How do you grip a surface where aromatic rings sit right beside charged side chains? That is the problem on this DUF3883 domain-containing protein. The site combines a helix bearing phenylalanine, tyrosine and lysine with a basic stretch and a neighbouring turn, so a binder has to cover greasy patches without leaving polar groups stranded. All structures and binding effects here are computed, and none has been measured.

Target: MIESKAIEFVAKYYQNLGYSVIDRQKDNVGYDLLVENSIEKLHIEVKGTSGPDRRFFLSRNERRKSEEIPEWRLALVSSALSKPRMKIYTASEMERAFSFDAKCWECTENNQDTSL

Starting antibody Fv: VH: EVQLQESGPSLVKPSQTLSLTCSVTGDSITRGLWSWIRKFPGNKLEYMGYITGLGNTYYHPSLKSRISITRDTSKNQYYLQLNSVTTEDTATYYCARPPFDYWGQGTSVTVSS VL: DIVLTQSPATLSVTPGDSVSLSCRASQSVYIFLHWYQQKSHESPRLLIKYADELESGIPSRFSGSGSGTDFTLSINSVETEDFGMYFCQQTWSLPYTFGGGTKLEIK

The predicted pose of the binder on its target:
Amino acid sequence: MIESKAIEFVAKYYQNLGYSVIDRQKDNVGYDLLVENSIEKLHIEVKGTSGPDRRFFLSRNERRKSEEIPEWRLALVSSALSKPRMKIYTASEMERAFSFDAKCWECTENNQDTSL
Amino acid sequence: EVQLQESGPSLVKPSQTLSLTCSVTGDSITRGLWSWIRKFPGNKLEYMGYITGLGNTYYHPSLKSRISITRDTSKNQYYLQLNSVTTEDTATYYCARPPFDYWGQGTSVTVSS
Amino acid sequence: DIVLTQSPATLSVTPGDSVSLSCRASQSVYIFLHWYQQKSHESPRLLIKYADELESGIPSRFSGSGSGTDFTLSINSVETEDFGMYFCQQTWSLPYTFGGGTKLEIK
Repeated sequence: MIESKAIEFVAKYYQNLGYSVIDRQKDNVGYDLLVENSIEKLHIEVKGTSGPDRRFFLSRNERRKSEEIPEWRLALVSSALSKPRMKIYTASEMERAFSFDAKCWECTENNQDTSL
Repeated sequence: EVQLQESGPSLVKPSQTLSLTCSVTGDSITRGLWSWIRKFPGNKLEYMGYITGLGNTYYHPSLKSRISITRDTSKNQYYLQLNSVTTEDTATYYCARPPFDYWGQGTSVTVSS
Repeated sequence: DIVLTQSPATLSVTPGDSVSLSCRASQSVYIFLHWYQQKSHESPRLLIKYADELESGIPSRFSGSGSGTDFTLSINSVETEDFGMYFCQQTWSLPYTFGGGTKLEIK
């Protein structure tokens, strides 16, 4: 799976630099990795792609968390299954670096009591 | 510029403890991953272990019963202790910082009676 | 442990030749493969990090390629100061491991 490989790549990168790395995926905390050294503690959201294009999908909730948490970072891993390349963004760097285009609508029926 | 320098004895008797110091200037050991690496006669390199800027350690499984890596952040130094040495521990010992762009000069240690 | 196999063990060349040194990993290390030069009586010197990133201050005649299990260090037009030992190292999986080295020597 591309995302699990991208997460492993990012974890190894920070471990190589001496950060403590904790996988928080199953802890329901809204980010993938907690990375820490003596001066910083970062909440890393990881996005992976199979090709070299730096293009990804960001849920509305993920974008909201990026706005609420100053220590939030995006780690984008392109070509995750072949020759991985990584770039790290703060939320403000992400907002400047990417064009955001809405791709979906949540549709809810007005009368949810209709059975069949 | 970051510099690492090893110091310690060049000769140690079998069964004794080898103790080495890595002195670091130009950066703080409270950040990063601080390694010990040795090169045996015959050009074989072995990664021995590390201590992180937060004090977490890793030891090579073959050495885990005999090795200790510690630090003193006030002196900006980190240390290797290798217990119960044998002639097979004769090597050049290096301290190094990932991404292994900085190495000490190496200190040659002979284990001999 | 991930075994790194370097070939050839020795490479004899004339200054001006272009050469390639091989490092093969027993399992994928992705791009976490680094190349070092070690001359007699000196410490290892980082040349290439993460498979193909040239370290600052290293001449552009050095380049790296590969990913996964097969990696190459290339030296375009070998100079006399390039003779010595070359090692690859992986930092994907602990314990980190080194290759056995390739000796580059004058023909």

Numbering is sequential along each chain. Binder residues carry VH or VL, and all others are the target's. At the start, VL F32 and VL W92 lie against the helix around F9 and K12, while VL D52 pairs with K83 and R85. The VH loops cover G18 and E36 through I39. This design is the current lead until a mutant beats it.

If VL Y50L with VL S93D is tested, it should come out behind the current lead. The CDR-L2 tyrosine rests on Y13, whereas leucine finds no lasting contact, and VH L54 also slips off E36. The new aspartate in CDR-L3 only grazes K12. Losing the ring is a plausible cause, though the two swaps aren't separated.

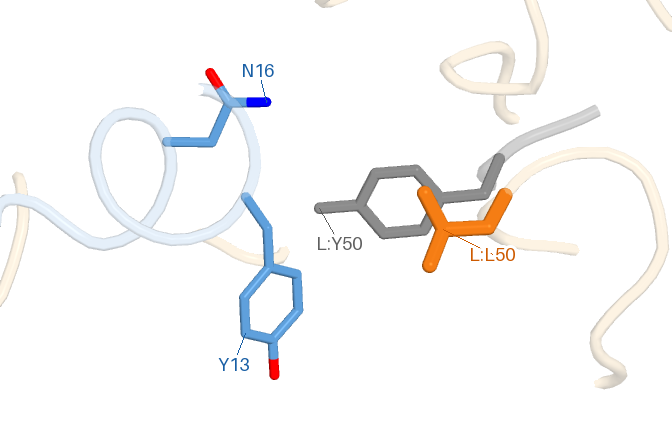
VL Y50L near Y13 and N16, with the old side chain gray, the new one orange and target residues blue. The close-ups each come from a single predicted structure, whose polar contacts are dashed; the description keeps to bonds found in a majority of the models.

Computed for VH P98N with VL S93D: tighter binding to the target. Position 98 in CDR-H3 just brushes N16 as either residue. This time VL D93 forms a salt bridge with K12, which serine never steadily reached. That charge pair is the visible gain, although the VH swap may contribute. Both carry forward.

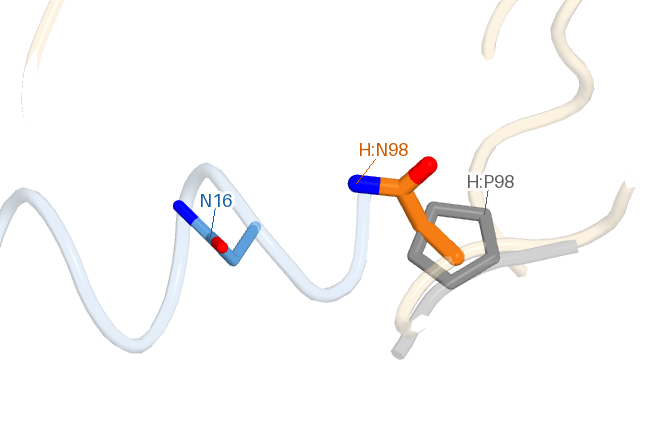
VH P98N beside N16.

Under VL D52Y, predicted affinity goes down. The CDR-L2 aspartate bridges both K83 and R85, while tyrosine leans on R85 and hydrogen-bonds to the P84 backbone. VL I31 picks up P84, but framework residue VL S67 loses K83. The new contacts apparently cannot replace a negative charge between two positive ones.

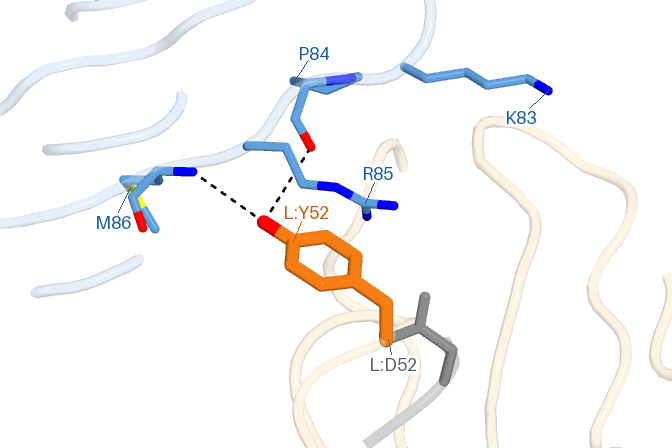
VL D52Y with K83, P84 and R85.

Summary for VH T30N with VL D52Q: a predicted setback. In CDR-H1, the backbone hydrogen bond to S38 survives. Glutamine still touches and hydrogen-bonds to R85, but being neutral it forfeits both salt bridges, which makes it the likelier culprit.

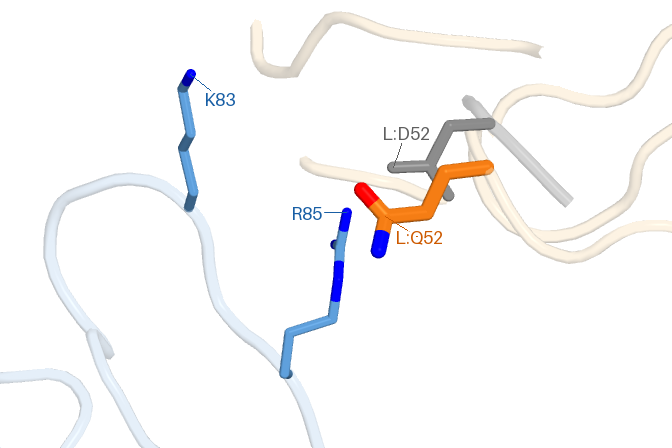
VL D52Q with K83 and R85.

The VL W92E variant is expected to leave this binder far less able to bind the target. The CDR-L3 tryptophan spreads over E8, F9 and K12, with a backbone hydrogen bond to K12. With glutamate, the complex can no longer be placed reliably. An acid near a lysine sounds attractive, but it removes a broad ring and probably puts like charges together at E8.

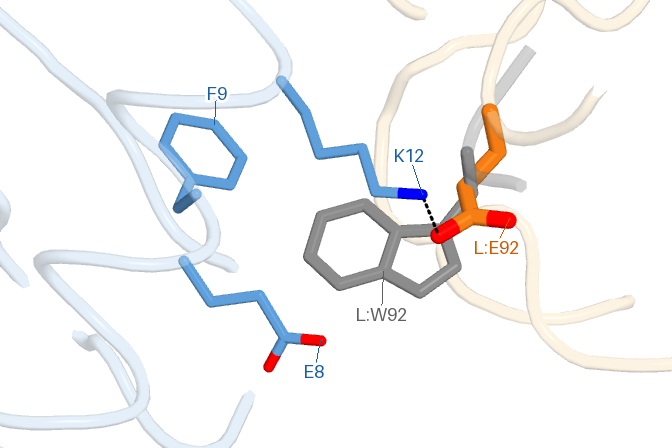
VL W92E with E8, F9 and K12.

Pair VL I31L with VL Y96S and the mutant should fall behind the current lead. In CDR-L1, leucine trades isoleucine's contact with F9 for one with P84. In CDR-L3, serine gives up tyrosine's light touch on N16, and the salt bridge from VL D93 to K12 disappears too. Either swap could be responsible.

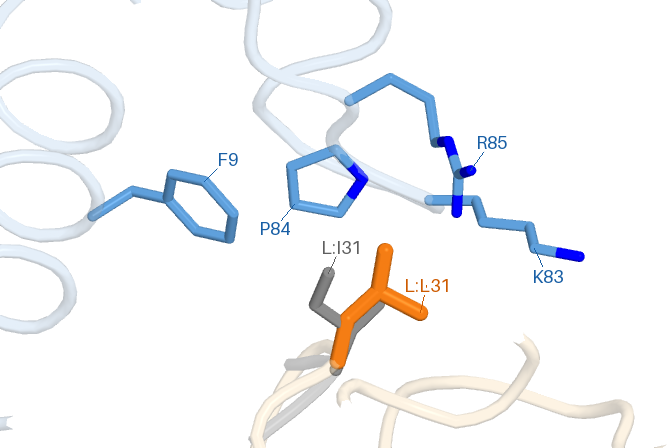
VL I31L among F9, K83, P84 and R85.

Computed for VH L54H with VL Y30P: essentially unaltered binding. The CDR-H2 leucine covers E36, N37 and S38, while histidine keeps the first two and hydrogen-bonds to their backbone. In CDR-L1, proline drops tyrosine's hydrogen bond to K5, retains P84 and adds F9. Gains and losses may cancel, and neither swap is kept.

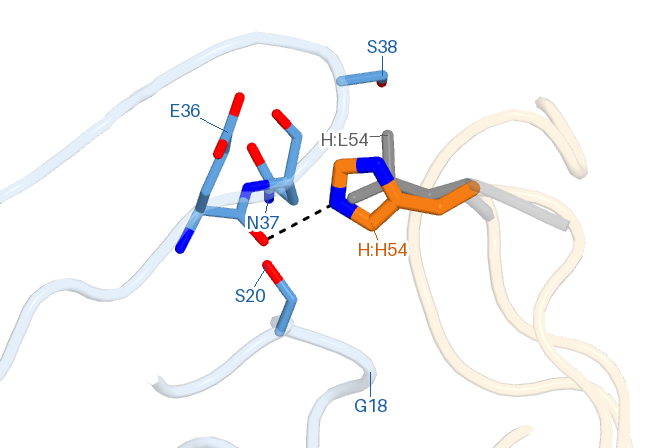
VH L54H with E36, N37 and S38.

Under VH L54I plus VL F32Y, predicted affinity drops sharply. Both look conservative, yet no dependable binding arrangement emerges. VL F32 in CDR-L1 is surrounded by F9, K12, Y13 and N16, so an extra hydroxyl may not fit. Isoleucine's branching could also disturb the fit along E36 to S38.

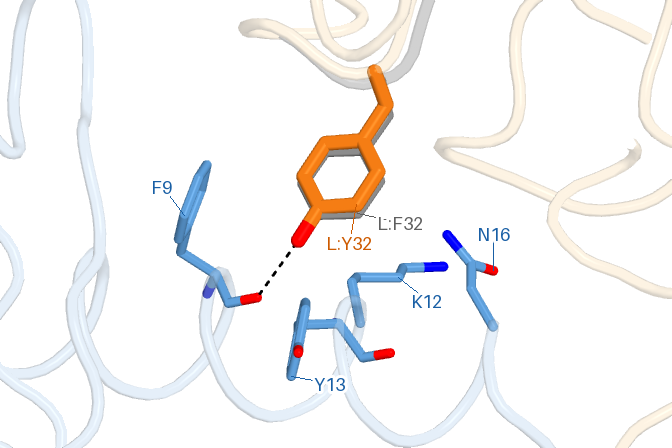
VL F32Y among F9, K12, Y13 and N16.

Summary for VH L33R with VH N56L: a large predicted setback. Beforehand, the CDR-H1 leucine sits against G18 and the CDR-H2 asparagine skims S20. Afterwards the model cannot settle on a complex. Glycine allows a close approach, so a long, charged arginine may have nowhere to go, but that is an inference from a double swap.

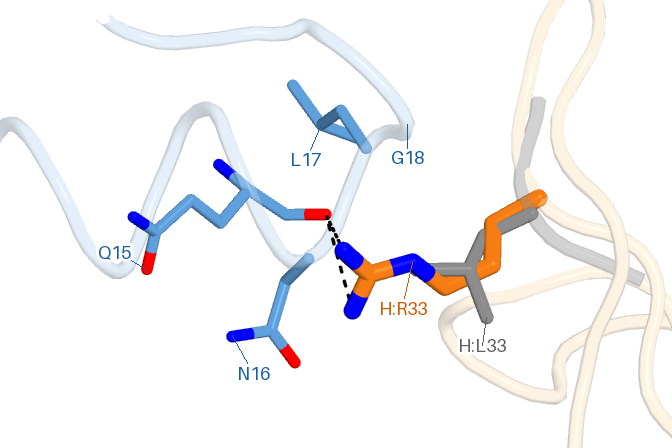
VH L33R near N16, L17 and G18.

The VL Y50F variant is expected to leave this binder less able to bind the target. In the current lead, tyrosine lightly touches Y13 and N16. Phenylalanine sits more firmly on Y13 but no longer reaches N16. Since only a hydroxyl is removed, reach or polarity toward N16 seems to matter.

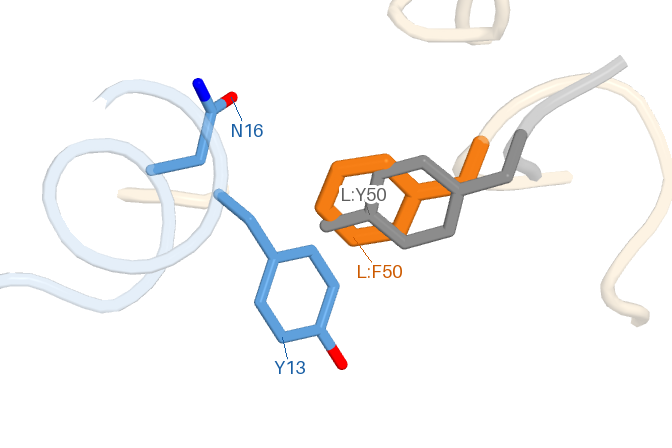
VL Y50F with Y13 and N16.

If VL Y30F with VL D52Y is tested, it should trail the current lead. Phenylalanine exchanges K5 and P84 for F9, and VL I31 gains P84. Tyrosine at VL 52 again replaces two salt bridges with contacts to R85 and the P84 backbone. That swap already loses alone, so this says little about VL F30.

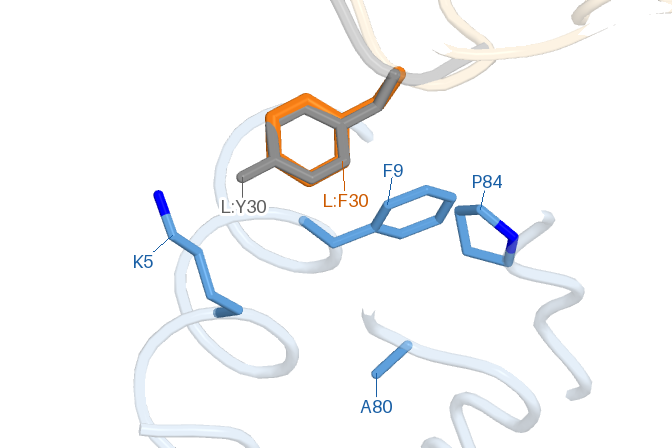
VL Y30F with K5, F9 and P84.

Computed for VH R31T with VL Y50W: tighter binding. Threonine in CDR-H1 keeps arginine's contact with I39. Tryptophan turns light touches on Y13 and N16 into solid packing on both, as might suit a larger ring with a polar NH. Shedding the arginine could help too, so the credit stays unassigned. Both swaps join the current lead.

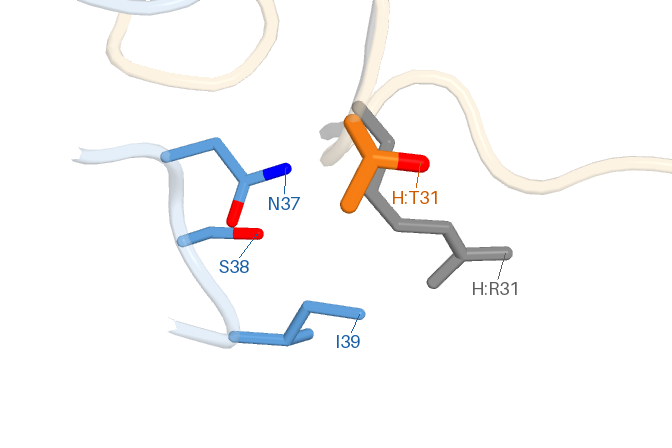
VH R31T with N37, S38 and I39.

Under VL Y30V, predicted affinity goes up. Valine gives up the hydrogen bond to K5 but nestles against F9 as well as P84. Compact nonpolar contact with both rings appears to be worth more than a bond to a flexible lysine. This swap carries forward.

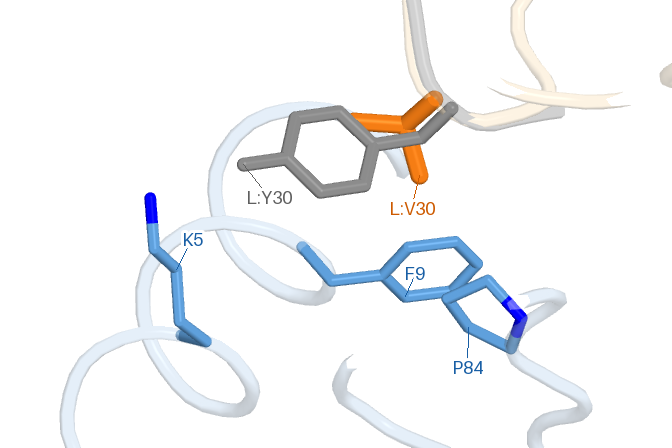
VL Y30V with K5, F9 and P84.

Summary for VL D52E: a neutral change in predicted binding. Glutamate preserves both salt bridges and adds packing against K83, while VL I31 gains P84. Charge seems to count for more than length here, and the aspartate stays.

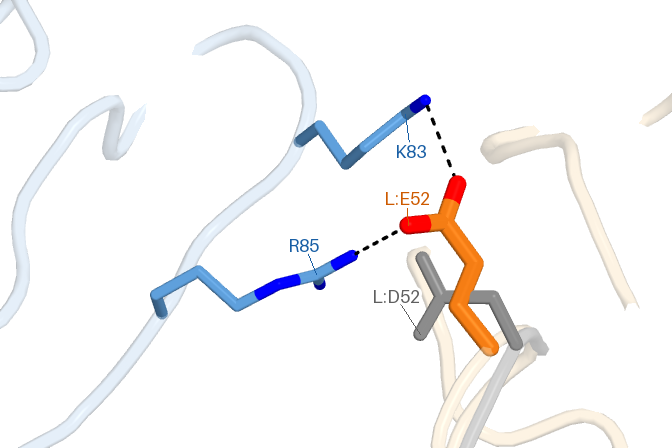
VL D52E with K83 and R85.

The variant with VH N56G and VL F32W is expected to be much less able to bind the target. Glycine loses only a faint contact with S20. Tryptophan keeps F9, K12 and Y13 but loses N16, as does VL W50. An oversized ring may be disturbing the fit around N16, although glycine could also loosen CDR-H2.

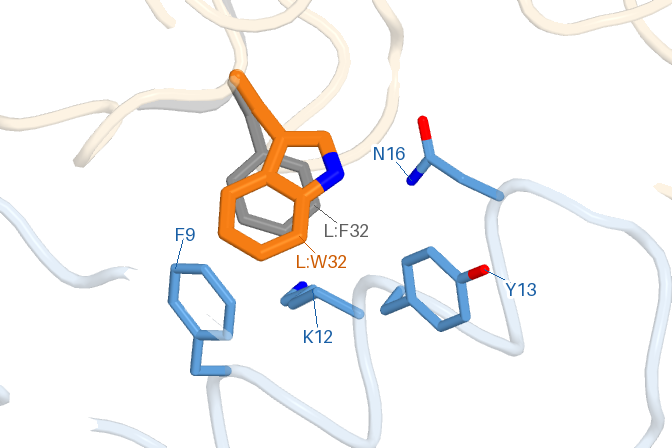
VL F32W among F9, K12, Y13 and N16.

Test VH L54E with VL V30I and it should come out behind the current lead. Isoleucine touches F9 and P84 just as valine does. Glutamate holds N37 and S38 and hydrogen-bonds to the S38 backbone, but leaves E36. Repulsion between the two acids is a reasonable guess, though the swaps aren't isolated.

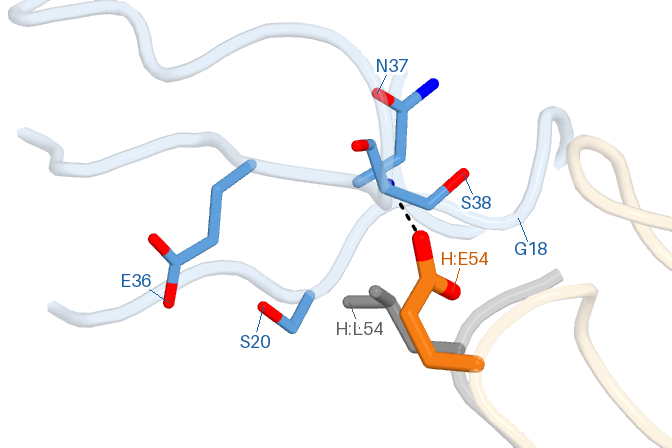
VH L54E with E36, N37 and S38.

The best design overall carries VH R31T, VH P98N, VL Y30V, VL Y50W and VL S93D. It is predicted to bind far better than the start, with a confidently modelled interface.

Final design: VH: EVQLQESGPSLVKPSQTLSLTCSVTGDSITTGLWSWIRKFPGNKLEYMGYITGLGNTYYHPSLKSRISITRDTSKNQYYLQLNSVTTEDTATYYCARNPFDYWGQGTSVTVSS VL: DIVLTQSPATLSVTPGDSVSLSCRASQSVVIFLHWYQQKSHESPRLLIKWADELESGIPSRFSGSGSGTDFTLSINSVETEDFGMYFCQQTWDLPYTFGGGTKLEIK

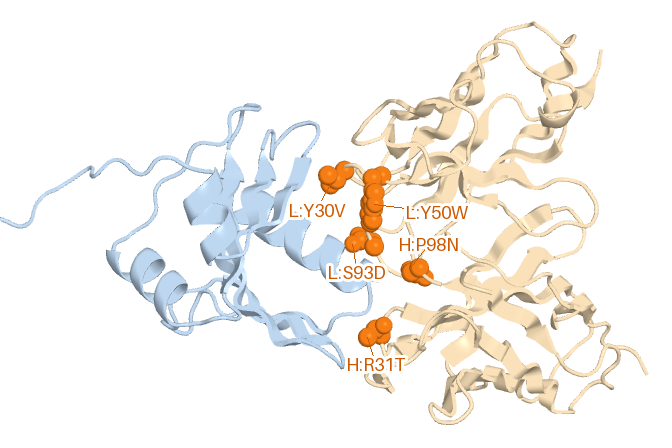
The whole final complex, with the target pale blue, the binder pale orange and side chains that differ from the start as orange spheres.

For this target, the predictions favor aromatic cover on the helix: phenylalanine at VL 32, tryptophan at VL 92, and a ring spanning Y13 and N16 at VL 50, with VL T91 hydrogen-bonding to N16. They favor a compact nonpolar residue at VL 30 against F9 and P84, and an acid at VL 52 for K83 and R85. Another acid at VL 93 probably helps by pairing with K12. On the other side, leucines at VH 33 and VH 54 cover G18 and the E36 to S38 stretch, with histidine a possible alternative at VH 54.

The predictions argue against neutralizing VL 52, trimming VL 50 or putting an acid at VL 92. On the weaker evidence of paired swaps, they also discourage enlarging VL F32 or adding charge at VH 33 or VH 54.